Mutations in a nanobody directed at a Burkholderiales DNA-binding protein

The target was a DNA-binding protein from Burkholderiales: MTEAALLDRLDKMASAMQLLAQALGTRLTREQLAQRLGIHRNTLRIRLQQDPRFPRPASDGRWLLSEIVEWEQSQHH

The starting nanobody, numbered sequentially along its chain, was: QVKLQESGGGLVQPGESLTLSCAVSVRLNEDWIMGWYRQAPGKQREMVASILDDGTAVYLDSVKGRFTVSRDNTKNTVKLQMNSLKPEDTAIYYCNALYFSDDAYEEYWGQGTQVTVSS

Predicted complex (target, then binder):
């Protein structure tokens, strides 16, 4: 393995780690979450009204993607 | 700061009616989801009724047809009419206000009012 090939592999690993860190911290607006779930954004008001297990947004009105993913996985049992 | 003041709780006989009221210190608009929760001793708090600004309401199954939630956005009040009360309805009833806009999510609770239906 040449030095250039090793440096290229290390750069790609760093880029992948950066994308993962961004995905772990990604926050969704009401519109983005509605689009992800395939529902109208006003349906989120009803979902919050009716379902105590549905993730709550932070005080800025946005959800952590990681919490949404965890909730989605619990629905497949 | 948002304040919720509950009134109307008390002791009643089975089959009687009671009206709970919640006075809200801010103007109620479309961003507010208002509701009533209750908690009996040793049990988890549960949603009893919830109402949107357009009058859309949902109810706990065991109270549906007996309880009616309403709101008056001009008087900034939310009411829970409780008819045909049963001993199982005995609990502390809490007014709940949830502010949900594109930029904010904030939740507020009243201190609760006791409702006791004698057995």
């Amino acid at each position: 393995m040449t030095e250039a090939a090793l440096l290229d592999r290390l750069d790609k690993m760093a880029s992948a780690m950066q994308l993962l860190a961004q995905a772990l911290g990604t926050r969704l607006t009401r519109e983005q979450l509605a689009q992800r779930l395939g529902i109208h954004r006003n349906t989120l008001r009803i979902r919050l009204q009716q379902d105590p297990r549905f993730p709550r947004p932070a005080s800025d009105g946005r959800w952590l993607l990681s919490e949404i993913v965890e909730w989605e996985q619990s629905q497949h049992h | 700061q948002v304040k919720l003041q509950e009134s109307g709780g008390g002791l009643v006989q089975p089959g009687e009616s009671l009206t709970l009221s919640c006075a809200v210190s801010v103007r109620l608009n479309e961003d507010w989801i208002m509701g009533w929760y209750r908690q009996a001793p040793g049990k988890q708090r549960e949603m009893v009724a919830s109402i949107l600004d357009d009058g859309t309401a949902v109810y706990l199954d065991s109270v549906k047809g007996r309880f009616t939630v309403s709101r008056d956005n001009t008087k900034n009040t939310v009411k829970l009419q409780m008819n045909s009360l049963k001993p199982e309805d005995t609990a502390i009833y809490y007014c709940n206000a949830l502010y949900f806009s594109d930029d904010a999510y904030e939740e507020y609770w009243g201190q609760g009012t006791q409702v006791t239906v004698s057995s």

All structures and effects were computed, and none was confirmed by experiment.

The first mutant carried D103->R in the binder's CDR3, where the aspartate had only grazed target loop residues S59, D60 and G61. Predicted binding was diminished. The mutant could not be placed reliably on the target, so no contacts explained the loss.

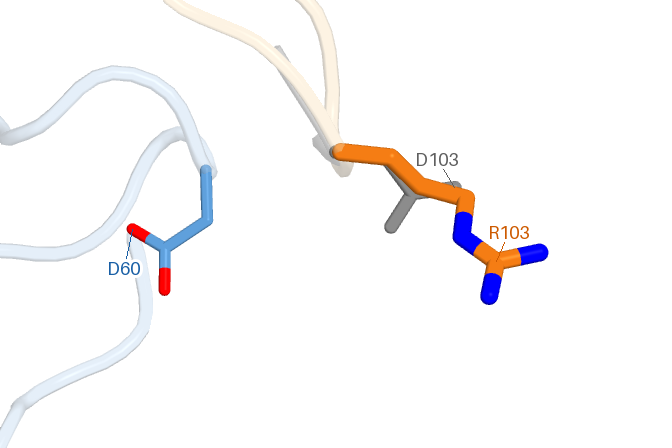
D103->R beside target D60, with the old side chain in gray, the new one in orange and target residues in blue. The close-ups each come from a single predicted structure, whose polar contacts are dashed; a bond that most other predictions lack is treated as absent in the text.

N29->S, W32->Y and I33->L were combined in CDR1. N29 had made no steady contact, while W32 had brushed target R45 and I33 had rested against it. Against the current lead, still the starting design, the mutant lost on predicted affinity. Its placement was uncertain, and no single mutation could be blamed.

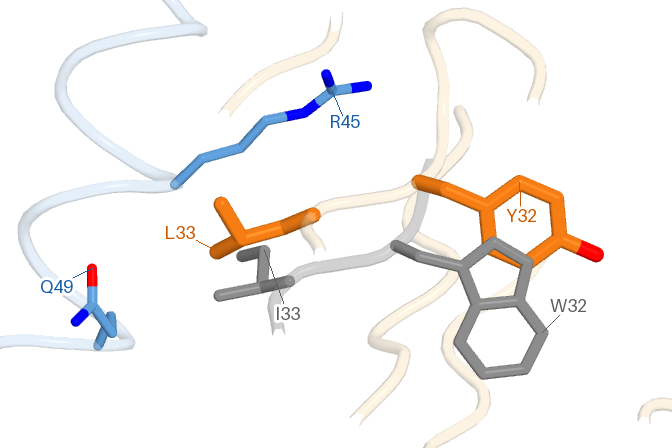
I33->L and W32->Y with target R45 and Q49.

E30->Y, S50->R and A104->R came next. E30 had made a backbone hydrogen bond to target R45, S50 had hydrogen-bonded and packed with target Q49, and A104 had skimmed target S59 to G61. The prediction read as a probable loss in affinity. No dependable complex emerged, although arginine may have been too bulky for the serine's place beside Q49.

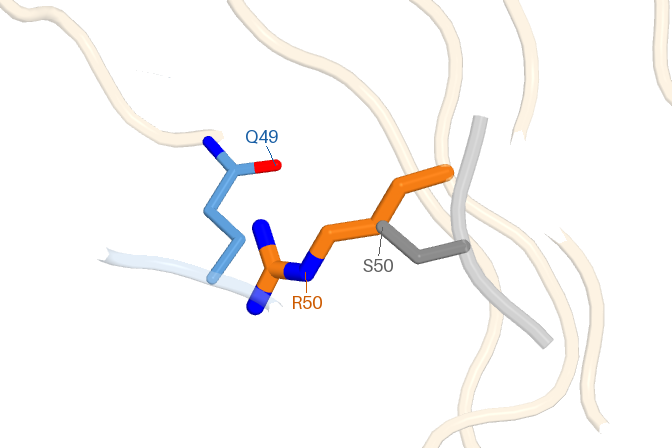
S50->R with target Q49.

I33->Y alone replaced the isoleucine lying against target R45. The computed verdict for binding was no real change, and I33 was retained. The tyrosine's contacts could not be established.

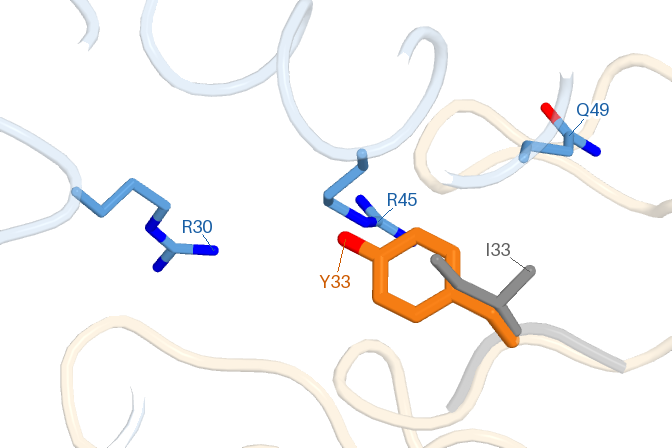
I33->Y, overlaid on the earlier design's pose, with target R30, R45 and Q49.

Y105->M removed a CDR3 ring that had lain against target R56 and P57, at a position whose backbone hydrogen-bonded to that of target S59. Predicted binding moved downward. No reliable pose was obtained, but a flexible methionine might cover this loop less well than a flat ring.

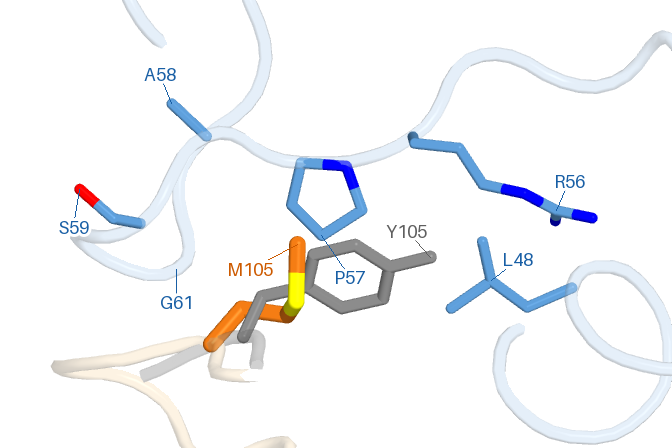
Y105->M with target R56, P57 and S59.

L52->V, D102->N and Y105->H were tested together. L52 had touched target R45 and Q49, D102 had formed a salt bridge with target R30, and Y105 had covered target R56 and P57. Modelled binding was diminished. The geometry was unresolved, and the lost negative charge was only one of several possible causes.

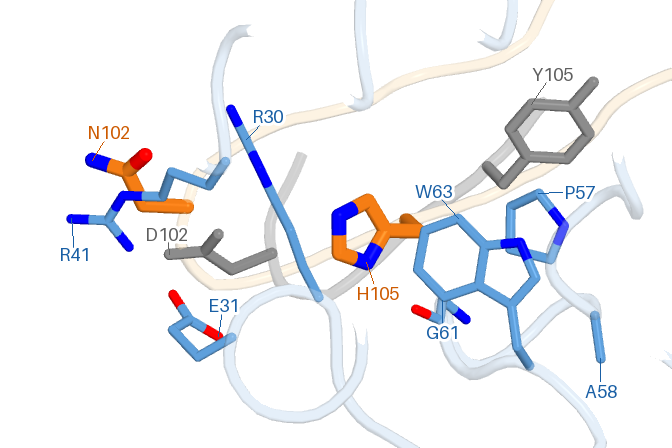
Y105->H and D102->N with target R30, E31 and P57.

Y105->W enlarged the ring beside target R56 and P57. This mutant lost to the current lead on predicted affinity. It had no trustworthy pose, but the result suggested that aromatic character alone was insufficient here.

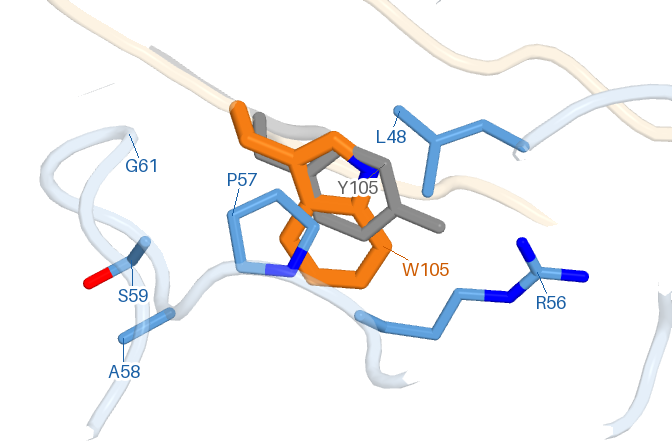
Y105->W with target L48, R56 and P57.

I33->V, L98->N and F100->L were introduced together. I33 had contacted target R45, L98 had lacked a steady partner, and F100 had sat among target R30, R45, L48 and W63. The prediction pointed to a gain in affinity, and the mutant became the current lead. V33 touched target R45 and Q49, and N98 also reached Q49. L100 lay against target R30, G61 and W63, with backbone hydrogen bonds to R30 and R45. Binder D31 gained salt bridges to both arginines and a backbone hydrogen bond to R45. In exchange, binder D53 lost its salt bridge to R45, and binder S50 and L52 lost some contact with Q49. The smaller side chains may have let the loops settle differently, though no mutation could be credited individually.

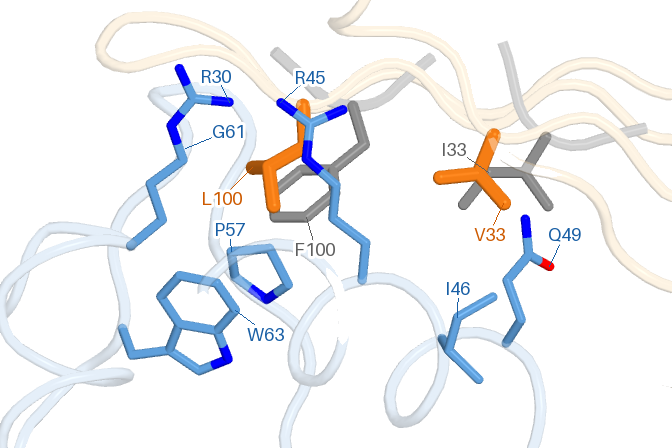
F100->L and I33->V with target R30, R45, Q49 and W63.

N96->L altered a CDR3 residue that had scarcely reached target Q49. The computed verdict was improved binding, and the mutation was carried forward. L96 packed against Q49 and made a backbone hydrogen bond to it, a type of bond that binder G35 also gained. Binder Y37 traded its hydrogen bond to Q49 for packing, while the bonds from binder D31 and L100 to target R30 disappeared. Leucine probably helped enclose the glutamine more snugly.

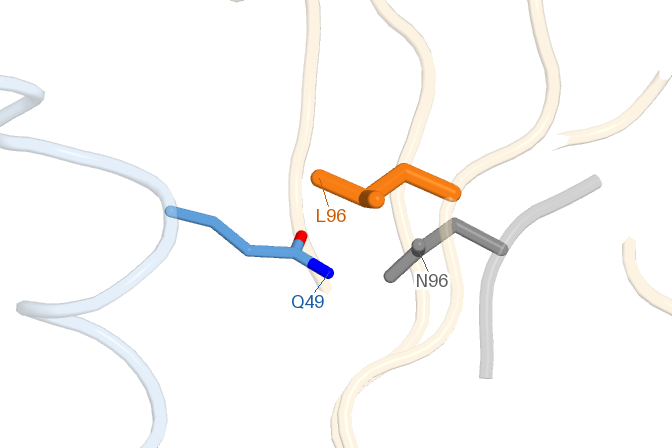
N96->L with target Q49.

L52->V, now alone, shortened a CDR2 side chain that by this stage rested on target helix residues N42 and I46. Predicted binding moved upward, and the mutant became the current lead. Valine kept both contacts. Binder D54 gained a hydrogen bond to N42 and binder D102 bonded to the backbone of target R30 and E31, although binder S50 drew away from I46. The shorter side chain may have allowed a closer approach to the helix.

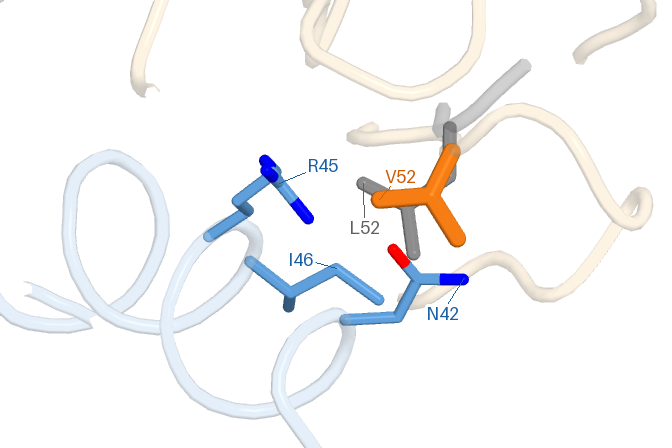
L52->V with target N42, R45 and I46.

V52->T, L100->E and D103->K followed. V52 had touched target N42 and I46, L100 had nestled among target R30, R45, L48 and W63, and D103 had grazed the target loop from S59 to R62. Predicted binding was greatly diminished. T52 kept its partners and K103 remained peripheral. E100 formed a salt bridge with R45 but no longer packed against R30, L48 or W63, and binder D31, V33 and G35 lost backbone hydrogen bonds. A charge in this partly hydrophobic site was a plausible cause, though it was not tested alone.

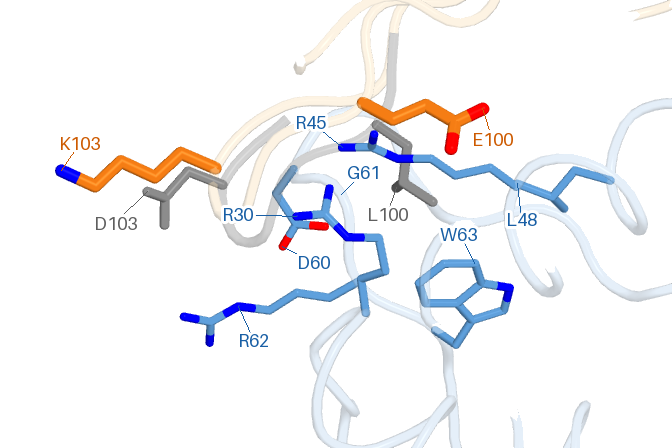
L100->E and D103->K with target R30, R45, D60 and W63.

Y105->F removed the hydroxyl from a ring that now lay against target L48 and P57. The mutant tied with the current lead on predicted affinity and was not adopted. Phenylalanine preserved those contacts and the backbone bond to target S59, adding packing with target R56 and S59. The hydroxyl therefore appeared dispensable.

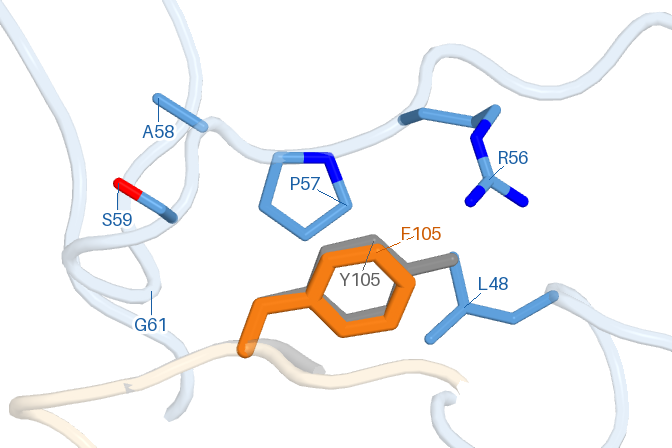
Y105->F with target L48, R56, P57 and S59.

D103->R was tried again, with the aspartate at the fringe of target S59 to R62. This time the prediction suggested no real difference, and D103 stayed. Arginine also made only glancing contact, and its earlier penalty apparently depended on the surrounding design.

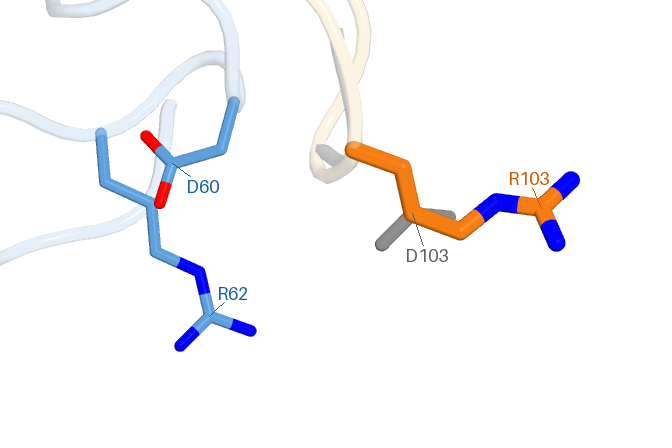
D103->R with target D60 and R62.

Y105->R replaced the ring on target L48 and P57 with a charged chain. The computed verdict was severely impaired binding. The complex could not be modelled with confidence, but arginine presumably suited these nonpolar partners poorly.

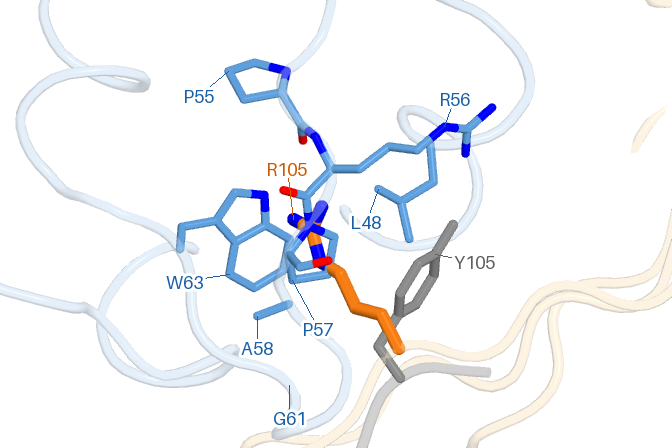
Y105->R, overlaid on the earlier design's pose, with target L48, R56 and P57.

T56->S removed a methyl group from a CDR2 residue resting on target I46. Predicted binding showed no clear movement, and T56 was kept. Serine scarcely reached I46, but binder V33 gained contact with it, perhaps compensating.

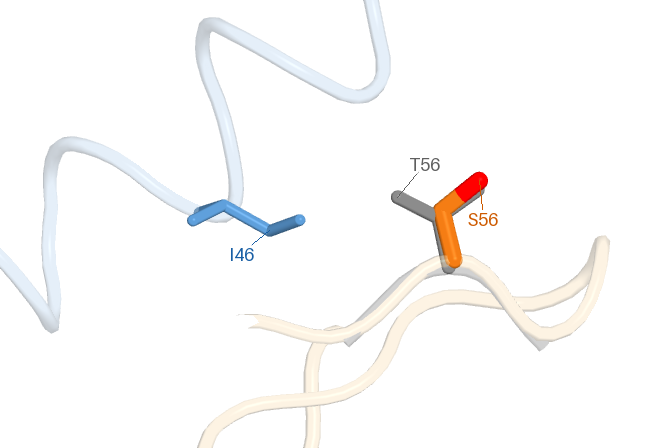
T56->S with target I46.

S101->L enlarged a CDR3 residue that had lightly touched target R30, R45 and G61. Modelled binding was sharply diminished. Leucine made little contact itself. Although binder D102 gained a salt bridge to target R41, binder V52 and D54 lost their hold on target N42, and binder S50 stopped packing against target Q49. The added bulk may have tilted CDR2 away from the helix.

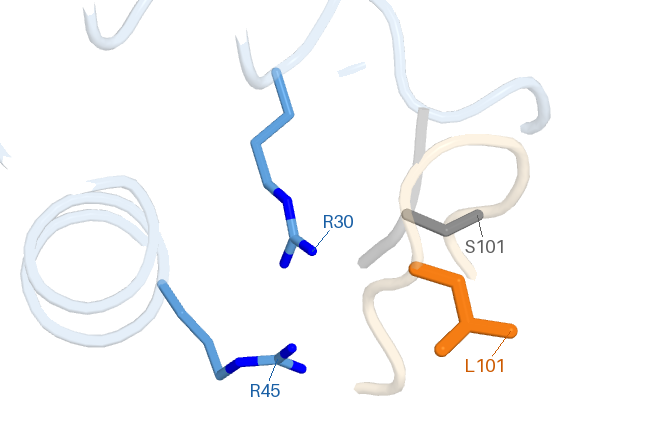
S101->L with target R30 and R45.

V52->L, A97->N and N98->S were combined. V52 had contacted target N42 and I46, A97 had brushed target Q49, and N98 had hydrogen-bonded to it. Against the current lead, the mutant lost heavily on predicted affinity. L52 retained only I46, and N97 and S98 hardly reached Q49. Hydrogen bonds from binder G35, D54 and D102 also disappeared. A poorer fit at both N42 and Q49 seemed likely, but the contributions were not separable.

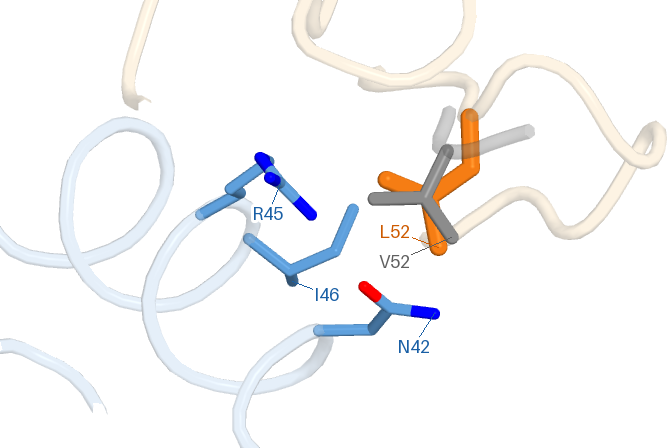
V52->L with target N42, R45 and I46.

V52->L and L96->N, both reversions, were paired with T56->S. V52 had lain against target N42 and I46, L96 against target Q49, and T56 against I46. The prediction indicated a large loss in affinity. L52 lost N42, S56 had no steady partner, and binder D54 no longer bonded to N42. N96 hydrogen-bonded to Q49, but binder G35 and N98 ceased to. Since T56->S alone had been neutral, the reversions were the likelier cause.

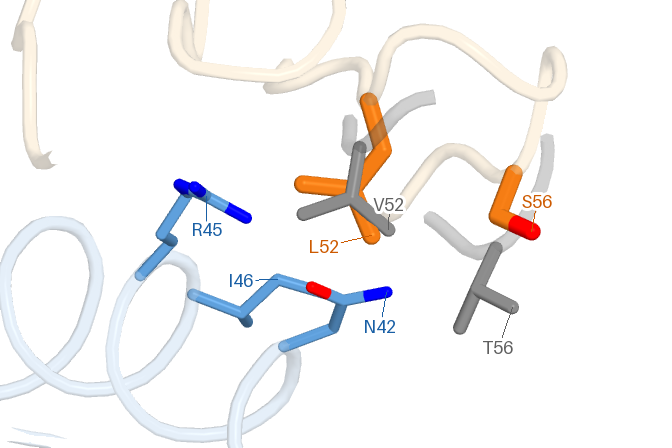
V52->L and T56->S with target N42, R45 and I46.

N98->Y replaced an amide that had hydrogen-bonded to target Q49. Predicted binding moved steeply downward. Tyrosine packed against Q49 without that bond, and the glutamine also lost its backbone hydrogen bonds with binder V33 and G35 and its packing with binder Y37. The ring probably crowded Q49 out of position.

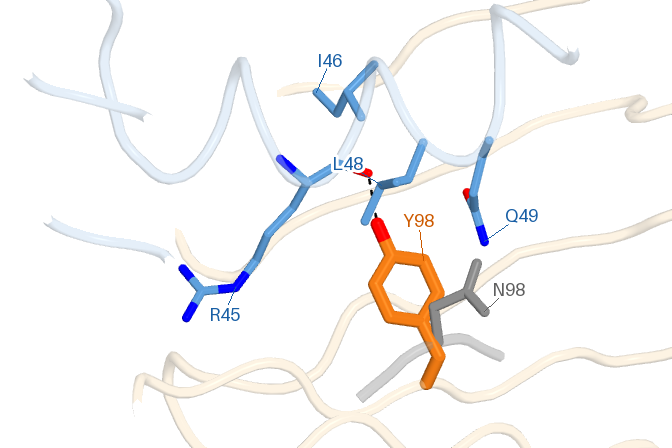
N98->Y with target R45, I46, L48 and Q49.

The best design overall carried I33->V, L52->V, N96->L, L98->N and F100->L, and was predicted to bind far better than the start, through a confidently modelled interface. Its sequence was: QVKLQESGGGLVQPGESLTLSCAVSVRLNEDWVMGWYRQAPGKQREMVASIVDDGTAVYLDSVKGRFTVSRDNTKNTVKLQMNSLKPEDTAIYYCLANYLSDDAYEEYWGQGTQVTVSS

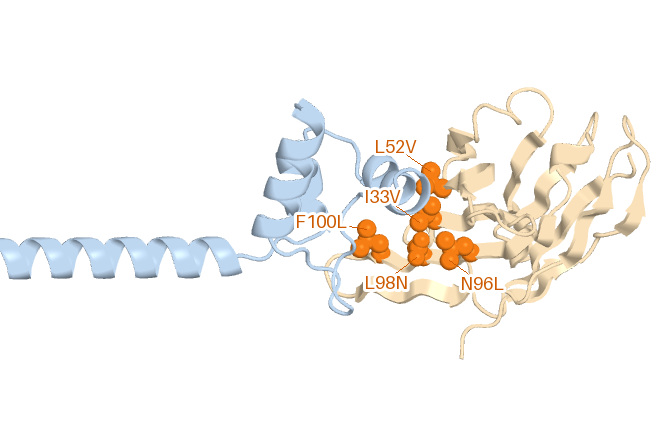
The whole final complex, with the target in pale blue, the binder in pale orange and side chains that differ from the start as orange spheres.

Overall, the predictions favored a binder that enclosed target Q49, using backbone hydrogen bonds from V33 and G35, packing from Y37 and L96, and small polar side chains at S50 and N98. Along the same target helix, N42 and I46 were best met by a compact valine at binder position 52, with binder D53 and D54 hydrogen-bonding to N42. Target R45 and R30 paired with binder D31 and D102, respectively, while the nonpolar binder L100 lay against both arginines and target L48 and W63. Binder position 105 favored tyrosine or phenylalanine over target L48 and P57, whereas positions 56 and 103 tolerated the single changes tried in the improved design. The predictions disfavored tyrosine at binder position 98, leucine at 101, and methionine, tryptophan or arginine at 105. Arginine at 50 and glutamate at 100 also looked unfavorable, though only on the evidence of combined mutations.